# Editing a minibinder against a MarR family regulator

The target is a DNA-binding transcriptional regulator of the MarR family.

Target sequence: MDASTPSVATQPNDAASDFGHRTLNERPGFLIRRLHQIHVALFMEECAPEGITPVQYSLLTALAQLGPSEQVVLSRAVGLDRANTADVIIRLAQRKLLQSRVSRTDRRKKVAELTEIGRAVLARLETRVARAHERTIAALPAEARETFLDYLHLLVERNTEHSRGPLGNAGGQRNAARID

Starting binder sequence: MSDDEDDEAFMEALIRRIFEQAAAEGSSVAEILAAYEDAHVSLVMRRFRKRHPGREPSEDDLWSAMKEVHESPMFQRADRQFFEQLAERLAASQ

The predicted pose of the binder on its target:
């Protein structure tokens, strides 16, 4: 008997109370990580012609929604640390999808803003990204998909304080935000 | 040795290692992207520390160093190479 298997008194319907005892493939943290890996692969398949990664797309989308924004605002909006956010901004600026300018209120700060080229790329990506997301959840019954998204939104919204990236990541994590 | 030649060799080695590891271990696209993002930050920090030993970069220092690297033709070639190899890997797995 796998040590992760619930006790005889525990049934699948009681899963919420016994997550620590589930097999690896049944744990929500593992499932979330595997689903993320699957989604990233599908995203890159669909979006390869534009050469835009999921993080880059998130930053462009944040700019479309928020308007001109400082790096710290974008960092919080997309859940990246400052080094990764700066890297993404500069790479997208090199492609002319956004531009940086000095803040009107603090000349030491930079403000990123979508260009017309960036808006055109987002428009071209809209259908491709939609297909990537549809493929990610396609195994769900059609009537269950909105509820699934509602639950994801609820979990993210209620736990936002846990999503902040640490300043100057330490250790060997695979987060691209590693500094030194 | 010029900074550009040194940086080019560094990035070529990292990209090669990323895809060699992916082929050997079956790395996910997410893992490949994360490793490449780590390579960017590593290159920028390596170059900054060579020029300013013992100094930690301020936010302005980091921004300037990143801009210099990303605007170089060497890095733009490396970036294009990376995404071409990623696309080939994605096509092979279809």
């Amino acid at each position: 008997m796998d040590a992760s298997t619930p006790s005889v008194a525990t049934q699948p319907n009681d899963a919420a109370s016994d997550f620590g005892h589930r097999t690896l493939n049944e744990r929500p943290g593992f499932l979330i990580r595997r689903l993320h890996q699957i989604h990233v692969a599908l995203f890159m398949e669909e979006c390869a012609p534009e050469g835009i990664t999921p993080v880059q797309y998130s930053l462009l989308t944040a700019l479309a929604q928020l308007g001109p924004s400082e790096q710290v605002v974008l960092s919080r909006a997309v859940g990246l640390d400052r080094a990764n956010t700066a890297d993404v901004i500069i790479r997208l600026a090199q492609r002319k999808l956004l531009q940086s300018r000095v803040s009107r209120t603090d000349r030491r700060k930079k403000v990123a803003e979508l260009t017309e080229i960036g808006r055109a790329v987002l428009a071209r990506l809209e259908t491709r990204v939609a297909r990537a997301h549809e493929r990610t959840i396609a195994a769900l019954p059609a009537e269950a998909r909105e509820t699934f998204l509602d639950y994801l939104h609820l979990l993210v919204e209620r736990n936002t304080e846990h999503s902040r990236g640490p300043l100057g990541n330490a250790g060997g994590q695979r987060n691209a935000a590693r500094i030194d | 040795m010029s900074d550009d030649e040194d940086d080019e060799a560094f990035m070529e080695a990292l990209i090669r290692r990323i895809f060699e590891q992916a082929a050997a271990e079956g790395s996910s696209v997410a893992e490949i992207l994360a490793a490449y993002e780590d390579a960017h930050v590593s290159l920028v920090m390596r170059r900054f520390r060579k020029r300013h030993p013992g100094r930690e970069p301020s936010e302005d220092d980091l921004w300037s160093a990143m801009k210099e690297v990303h605007e170089s033709p060497m890095f733009q070639r490396a970036d294009r190479q990376f995404f071409e190899q990623l696309a080939e890997r994605l096509a092979a797995s279809q």

All structures and binding outcomes here are computer predictions, not measurements.

## Binder helices 2 and 4

If the binder edits Y36L, E37K and H40A were adopted, would they be worth keeping?

Prediction: No, binding declines sharply. In the parent sequence, helix 2 residue H40 hydrogen-bonds to target D87 and R91, while its neighbours Y36 and E37 graze target R91 and V55, respectively. The edited design has no reliable docked position. Losing the hydrogen bonds is a plausible cause, though any of the edits could contribute.

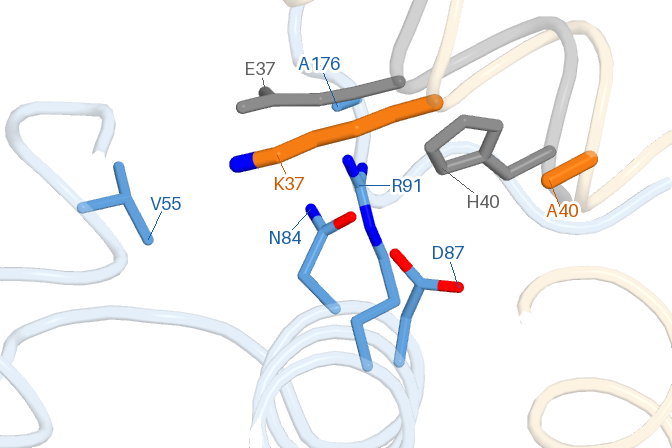
E37K and H40A overlaid on the parent pose near target V55, D87 and R91, with old side chains gray, new ones orange and target residues blue. Each close-up shows one of several predicted models, with close polar atoms joined by dashes; only those that persist from model to model count as bonds in the text.

True or false: relative to the parent sequence, A87Y would favor binding.

Prediction: True. Alanine at this helix 4 position makes no lasting contact, whereas tyrosine reaches target M44 and A48. Its ring probably covers nonpolar surface that a methyl group cannot, outweighing a lost contact between binder V29 and target V40. A87Y joins the parent sequence.

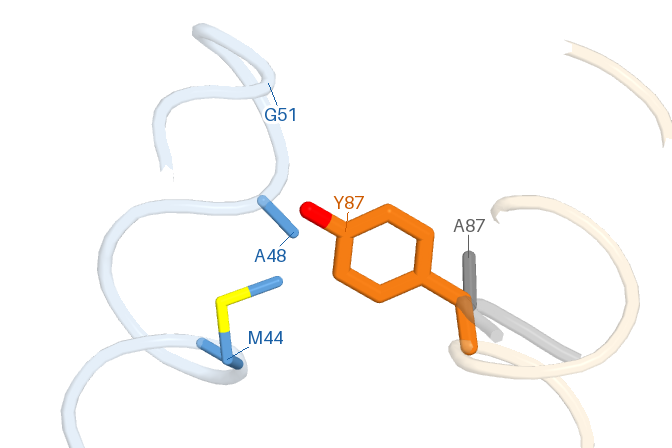
A87Y beside target M44, A48 and G51.

Would the S42A design be preferred over the parent sequence for engaging the target?

Prediction: No; they are expected to bind about equally. Neither side chain at this helix 2 position engages the target. Binder H40 stops packing against target R91, at no evident cost. S42 stays.

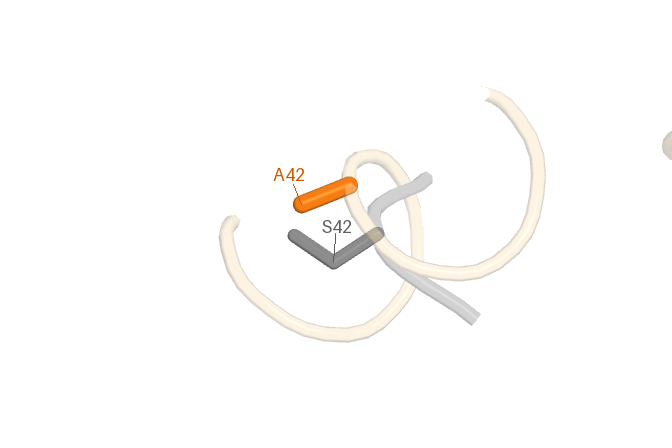
S42A, with no target residue near enough to draw.

After E37H, E56R and D79V, does the binder bind more or less avidly?

Prediction: Far less avidly, it seems, so the edits are dropped. D79V removes helix 4's salt bridge to target R91. The binder docks differently, and its residue 37, formerly skimming target T53, V55 and N84, now meets F30 and R34. Binder loop residue 56 stays out of contact. The lost charge pair may have helped fix the original placement.

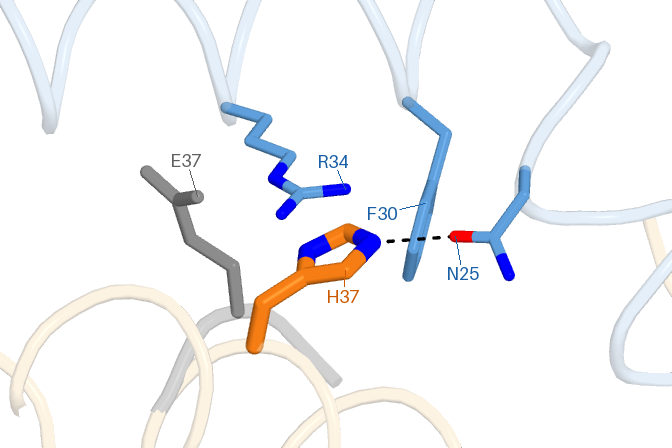
E37H near target N25, F30 and R34, with the parent binder overlaid on the new pose.

At a best estimate, does E31H strengthen, weaken or preserve binding?

Prediction: Preserves it, by this estimate. E31 on binder helix 2 only brushes target Q37, so little seems lost when histidine makes no stable contact. Binder W63 also slips off target A86 without apparent penalty. The parent sequence keeps E31.

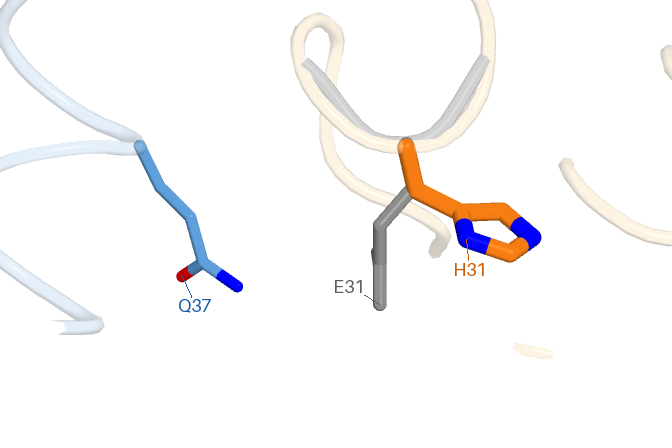
E31H beside target Q37.

## Helix 3 and its flanking helices

Would H70F, D79W and Y87F be worth adopting for binding purposes?

Prediction: No, binding falls steeply, and no convincing complex emerges. In the parent, binder H70 hydrogen-bonds to target D87, binder D79 pairs with target R91, and binder Y87 rests on target M44 and A48. The replacements at 70 and 79 cannot reproduce those polar links, which may explain the decline.

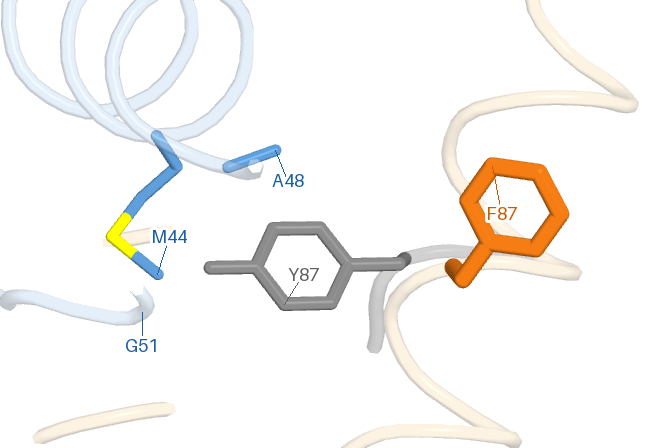
Y87F overlaid on the parent pose near target M44, A48 and G51.

True or false: W63L would favor binding relative to the parent sequence.

Prediction: False; it would disfavor binding, so W63 stays. This helix 3 tryptophan spans target A86, I89, I90 and K110, while leucine reaches only A86 and I90. Binder H40 and M66 also lose packing against target R91 and A83, respectively. In this sequence, the smaller side chain apparently covers too little of the patch.

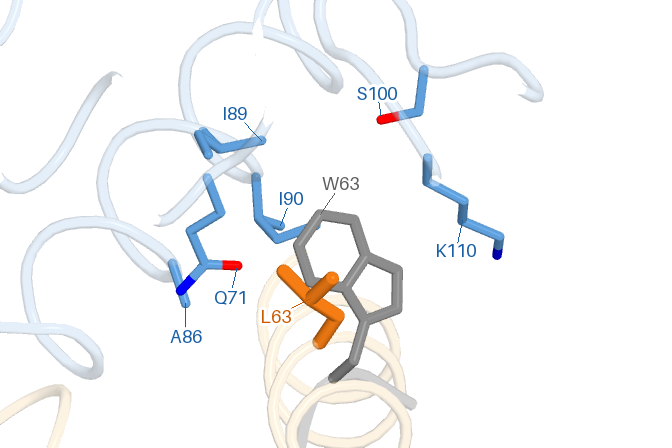
W63L among target A86, I89, I90 and K110.

Would a design with E37Q, E56T and L90Y be preferred over the parent sequence?

Prediction: No, the parent is expected to bind far better. Binder Q37 gains hydrogen bonds to target N84 and D87, and binder residue 56 remains uninvolved. On helix 4, however, L90 touches target M44 and its replacement finds no steady partner. Tyrosine may fit poorly there, but the edits' effects cannot be separated.

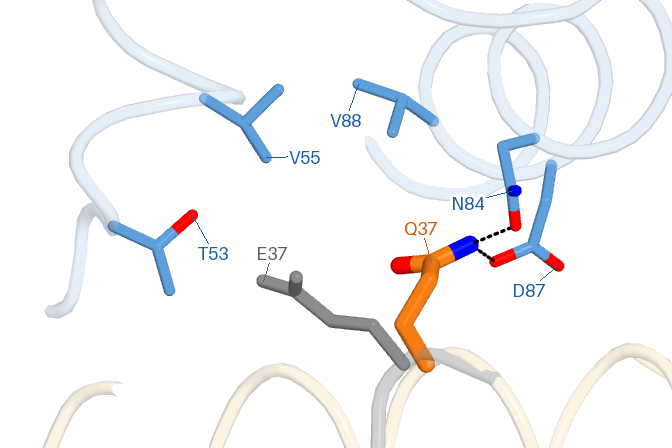
E37Q near target T53, V55, N84 and D87.

After E37V, does the binder hold the target more or less avidly?

Prediction: Less avidly, it seems. Valine packs against target N84, where glutamate lightly touches T53, V55 and N84. Binder V29 regains target V40, and binder H40 loses its packing with target R91. These shifts do not clearly explain the result, though a nonpolar group may be ill suited to lie beside asparagine. E37 stays.

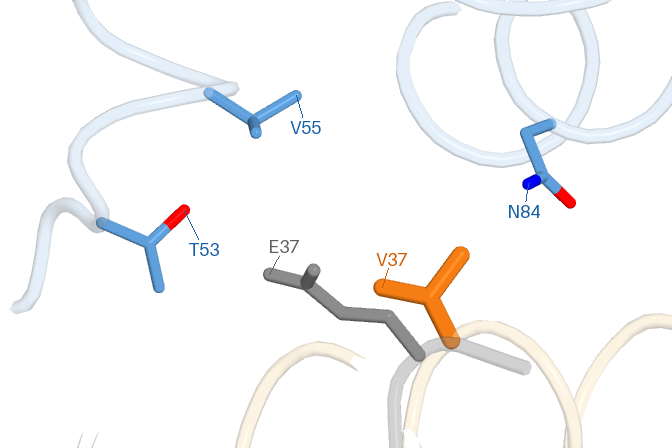
E37V beside target T53, V55 and N84.

Do E31R, F83Y and Y87D together strengthen, weaken or preserve binding?

Prediction: They weaken it greatly, by this estimate, and are discarded. Aspartate at binder position 87 gives up tyrosine's contacts with target M44 and A48. Binder residue 83 keeps target T53 but loses M44, and binder residue 31 no longer grazes target Q37. Uncovering the nonpolar patch around M44 is a likely cause.

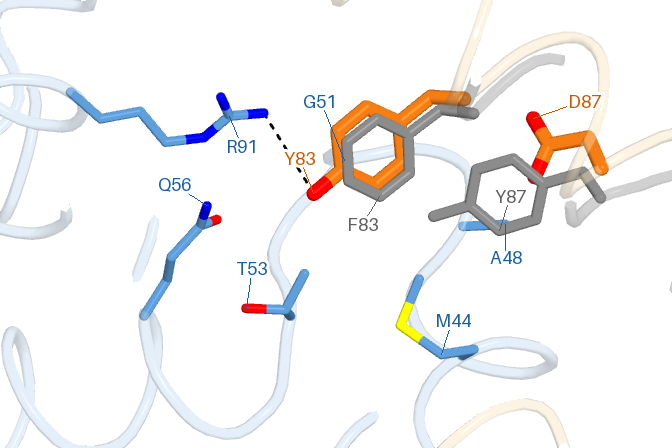
F83Y and Y87D near target M44, A48 and T53.

## Helix 3, neighbouring helices and the binder's tail

If M66F, K67L and Q94R were adopted, would they be worth keeping?

Prediction: Yes, binding improves, and all three enter the parent sequence. On helix 3, F66 retains methionine's contacts with target A83, A86 and D87, though not I90. Binder L67 packs against that isoleucine, which lysine hardly reaches. At the binder's tail, R94 forms a salt bridge with target E45, where glutamine has no partner. Both nonpolar packing and charge pairing may help.

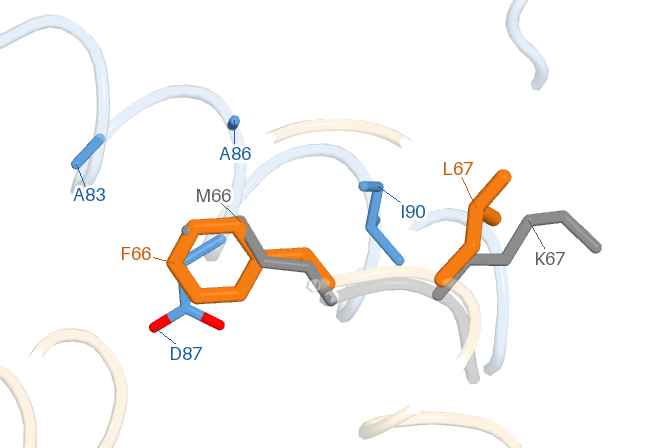
M66F and K67L beside target A83, A86, D87 and I90.

True or false: A30L, L67I and E71D would together favor binding.

Prediction: False; they would strongly disfavor it and are not kept. Binder A30 on helix 2 sits against target Q37 and V40, but leucine meets target L42 in a changed docking arrangement. Binder residue 67 loses target I90, and residue 71 loses its faint touch on target Q94. Leucine may be too bulky for alanine's space, although it is not tested alone.

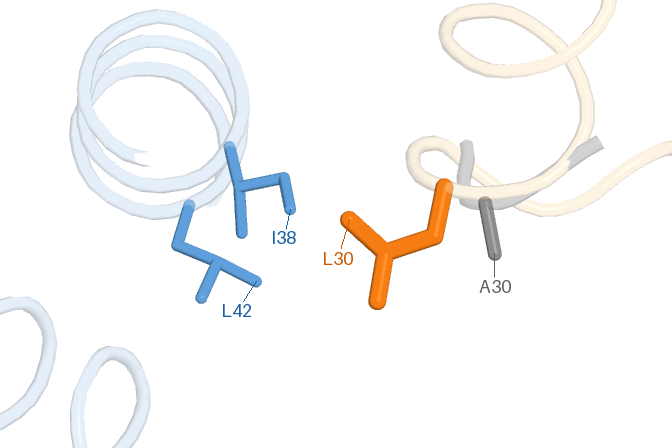
A30L near target I38 and L42, with the parent binder overlaid on the new pose.

Would a design with E31I, E59R and F83L be preferred for engaging the target?

Prediction: No, the parent sequence is expected to bind much better, and the edited binder cannot be placed with confidence. In the parent, E59 on helix 3 lies against target R82, binder F83 contacts target T53, and binder E31 is peripheral. E59R would bring two positive charges together, so repulsion is a reasonable suspect.

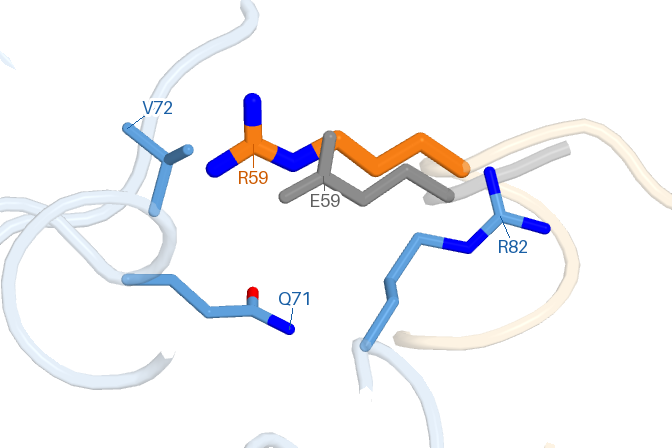
E59R overlaid on the parent pose near target Q71, V72 and R82.

After L67I, F75V and Y87F, is binding more or less avid?

Prediction: Much less avid, it seems, with no dependable binding geometry. The parent sequence keeps L67 against target I90, F75 just reaching target R91, and Y87 against target M44 and A48. The contacts do not reveal why these fairly conservative edits cost so much.

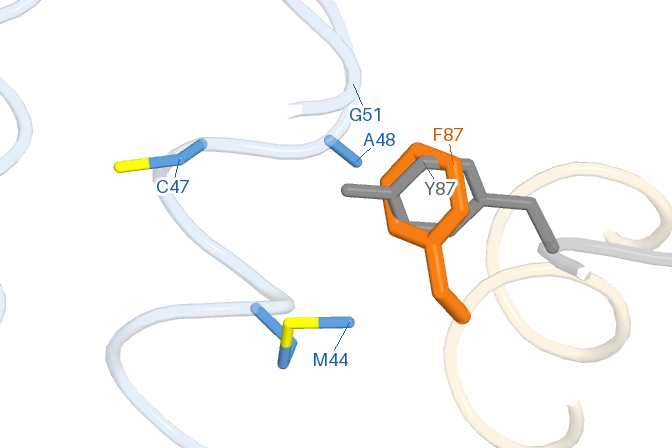
Y87F near target M44, C47, A48 and G51.

At a best estimate, do V29I, E59D and W63L strengthen, weaken or preserve binding?

Prediction: They strengthen it, by this estimate, and are carried forward. On helix 2, I29 keeps target A41 and M44 but loses V40. Binder D59 forms a salt bridge with target R82, where glutamate only packs, and touches target Q71. Binder L63 gives up target S100 and K110 yet holds Q71, A86, I89 and I90. Elsewhere, binder V41 gains target N84 and D87, while binder D60 loses its salt bridge to target K110. Since W63L alone is unfavorable in an earlier parent, its effect may depend on context or be offset by the other edits.

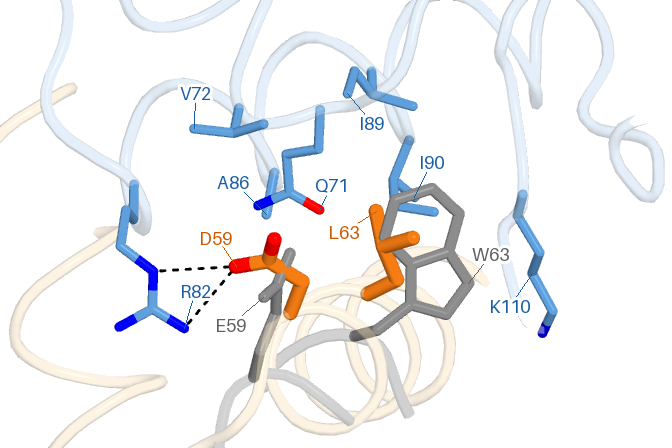
W63L and E59D near target Q71, R82, A86, I89 and I90.

## The whole interface

The best design carries V29I, E59D, W63L, M66F, K67L, A87Y and Q94R. It is predicted to bind far better than the start, with a confidently modelled interface.

Its sequence: MSDDEDDEAFMEALIRRIFEQAAAEGSSIAEILAAYEDAHVSLVMRRFRKRHPGREPSDDDLLSAFLEVHESPMFQRADRQFFEQLYERLAASR

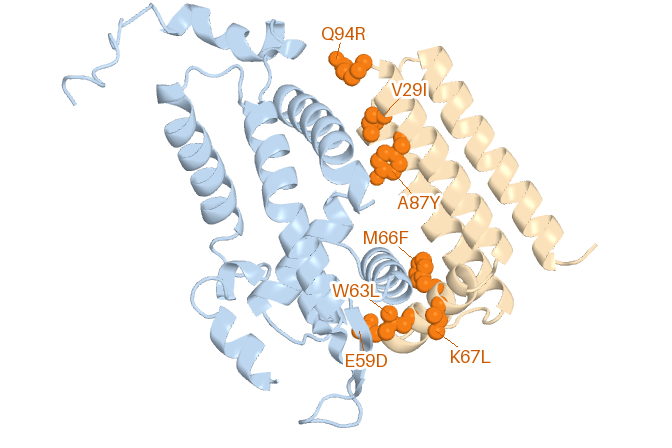
The final complex, with the target pale blue, the binder pale orange and side chains that differ from the start as orange spheres.

The predictions favor covering two nonpolar target patches. Around target A41, M44 and A48, the binder uses hydrophobic I29 and L90 plus Y87, the only edit that helps in isolation. Across target A83, A86, I89 and I90, it uses L63, F66 and L67. A small binder residue at 30 fits against target Q37 and V40, and binder L33 and F83 cover target T53.

They also favor matched polar partners: an acid at binder 59 for target R82, aspartate at binder 79 for target R91, and histidines at binder 40 and 70 for target D87.

On the binder, the predictions argue against valine in place of E37. Less certainly, because these edits come in groups, they disfavor removing those polar partners, a positive charge at 59, an acid or phenylalanine at 87, isoleucine at 67, and added bulk at 30 or 90.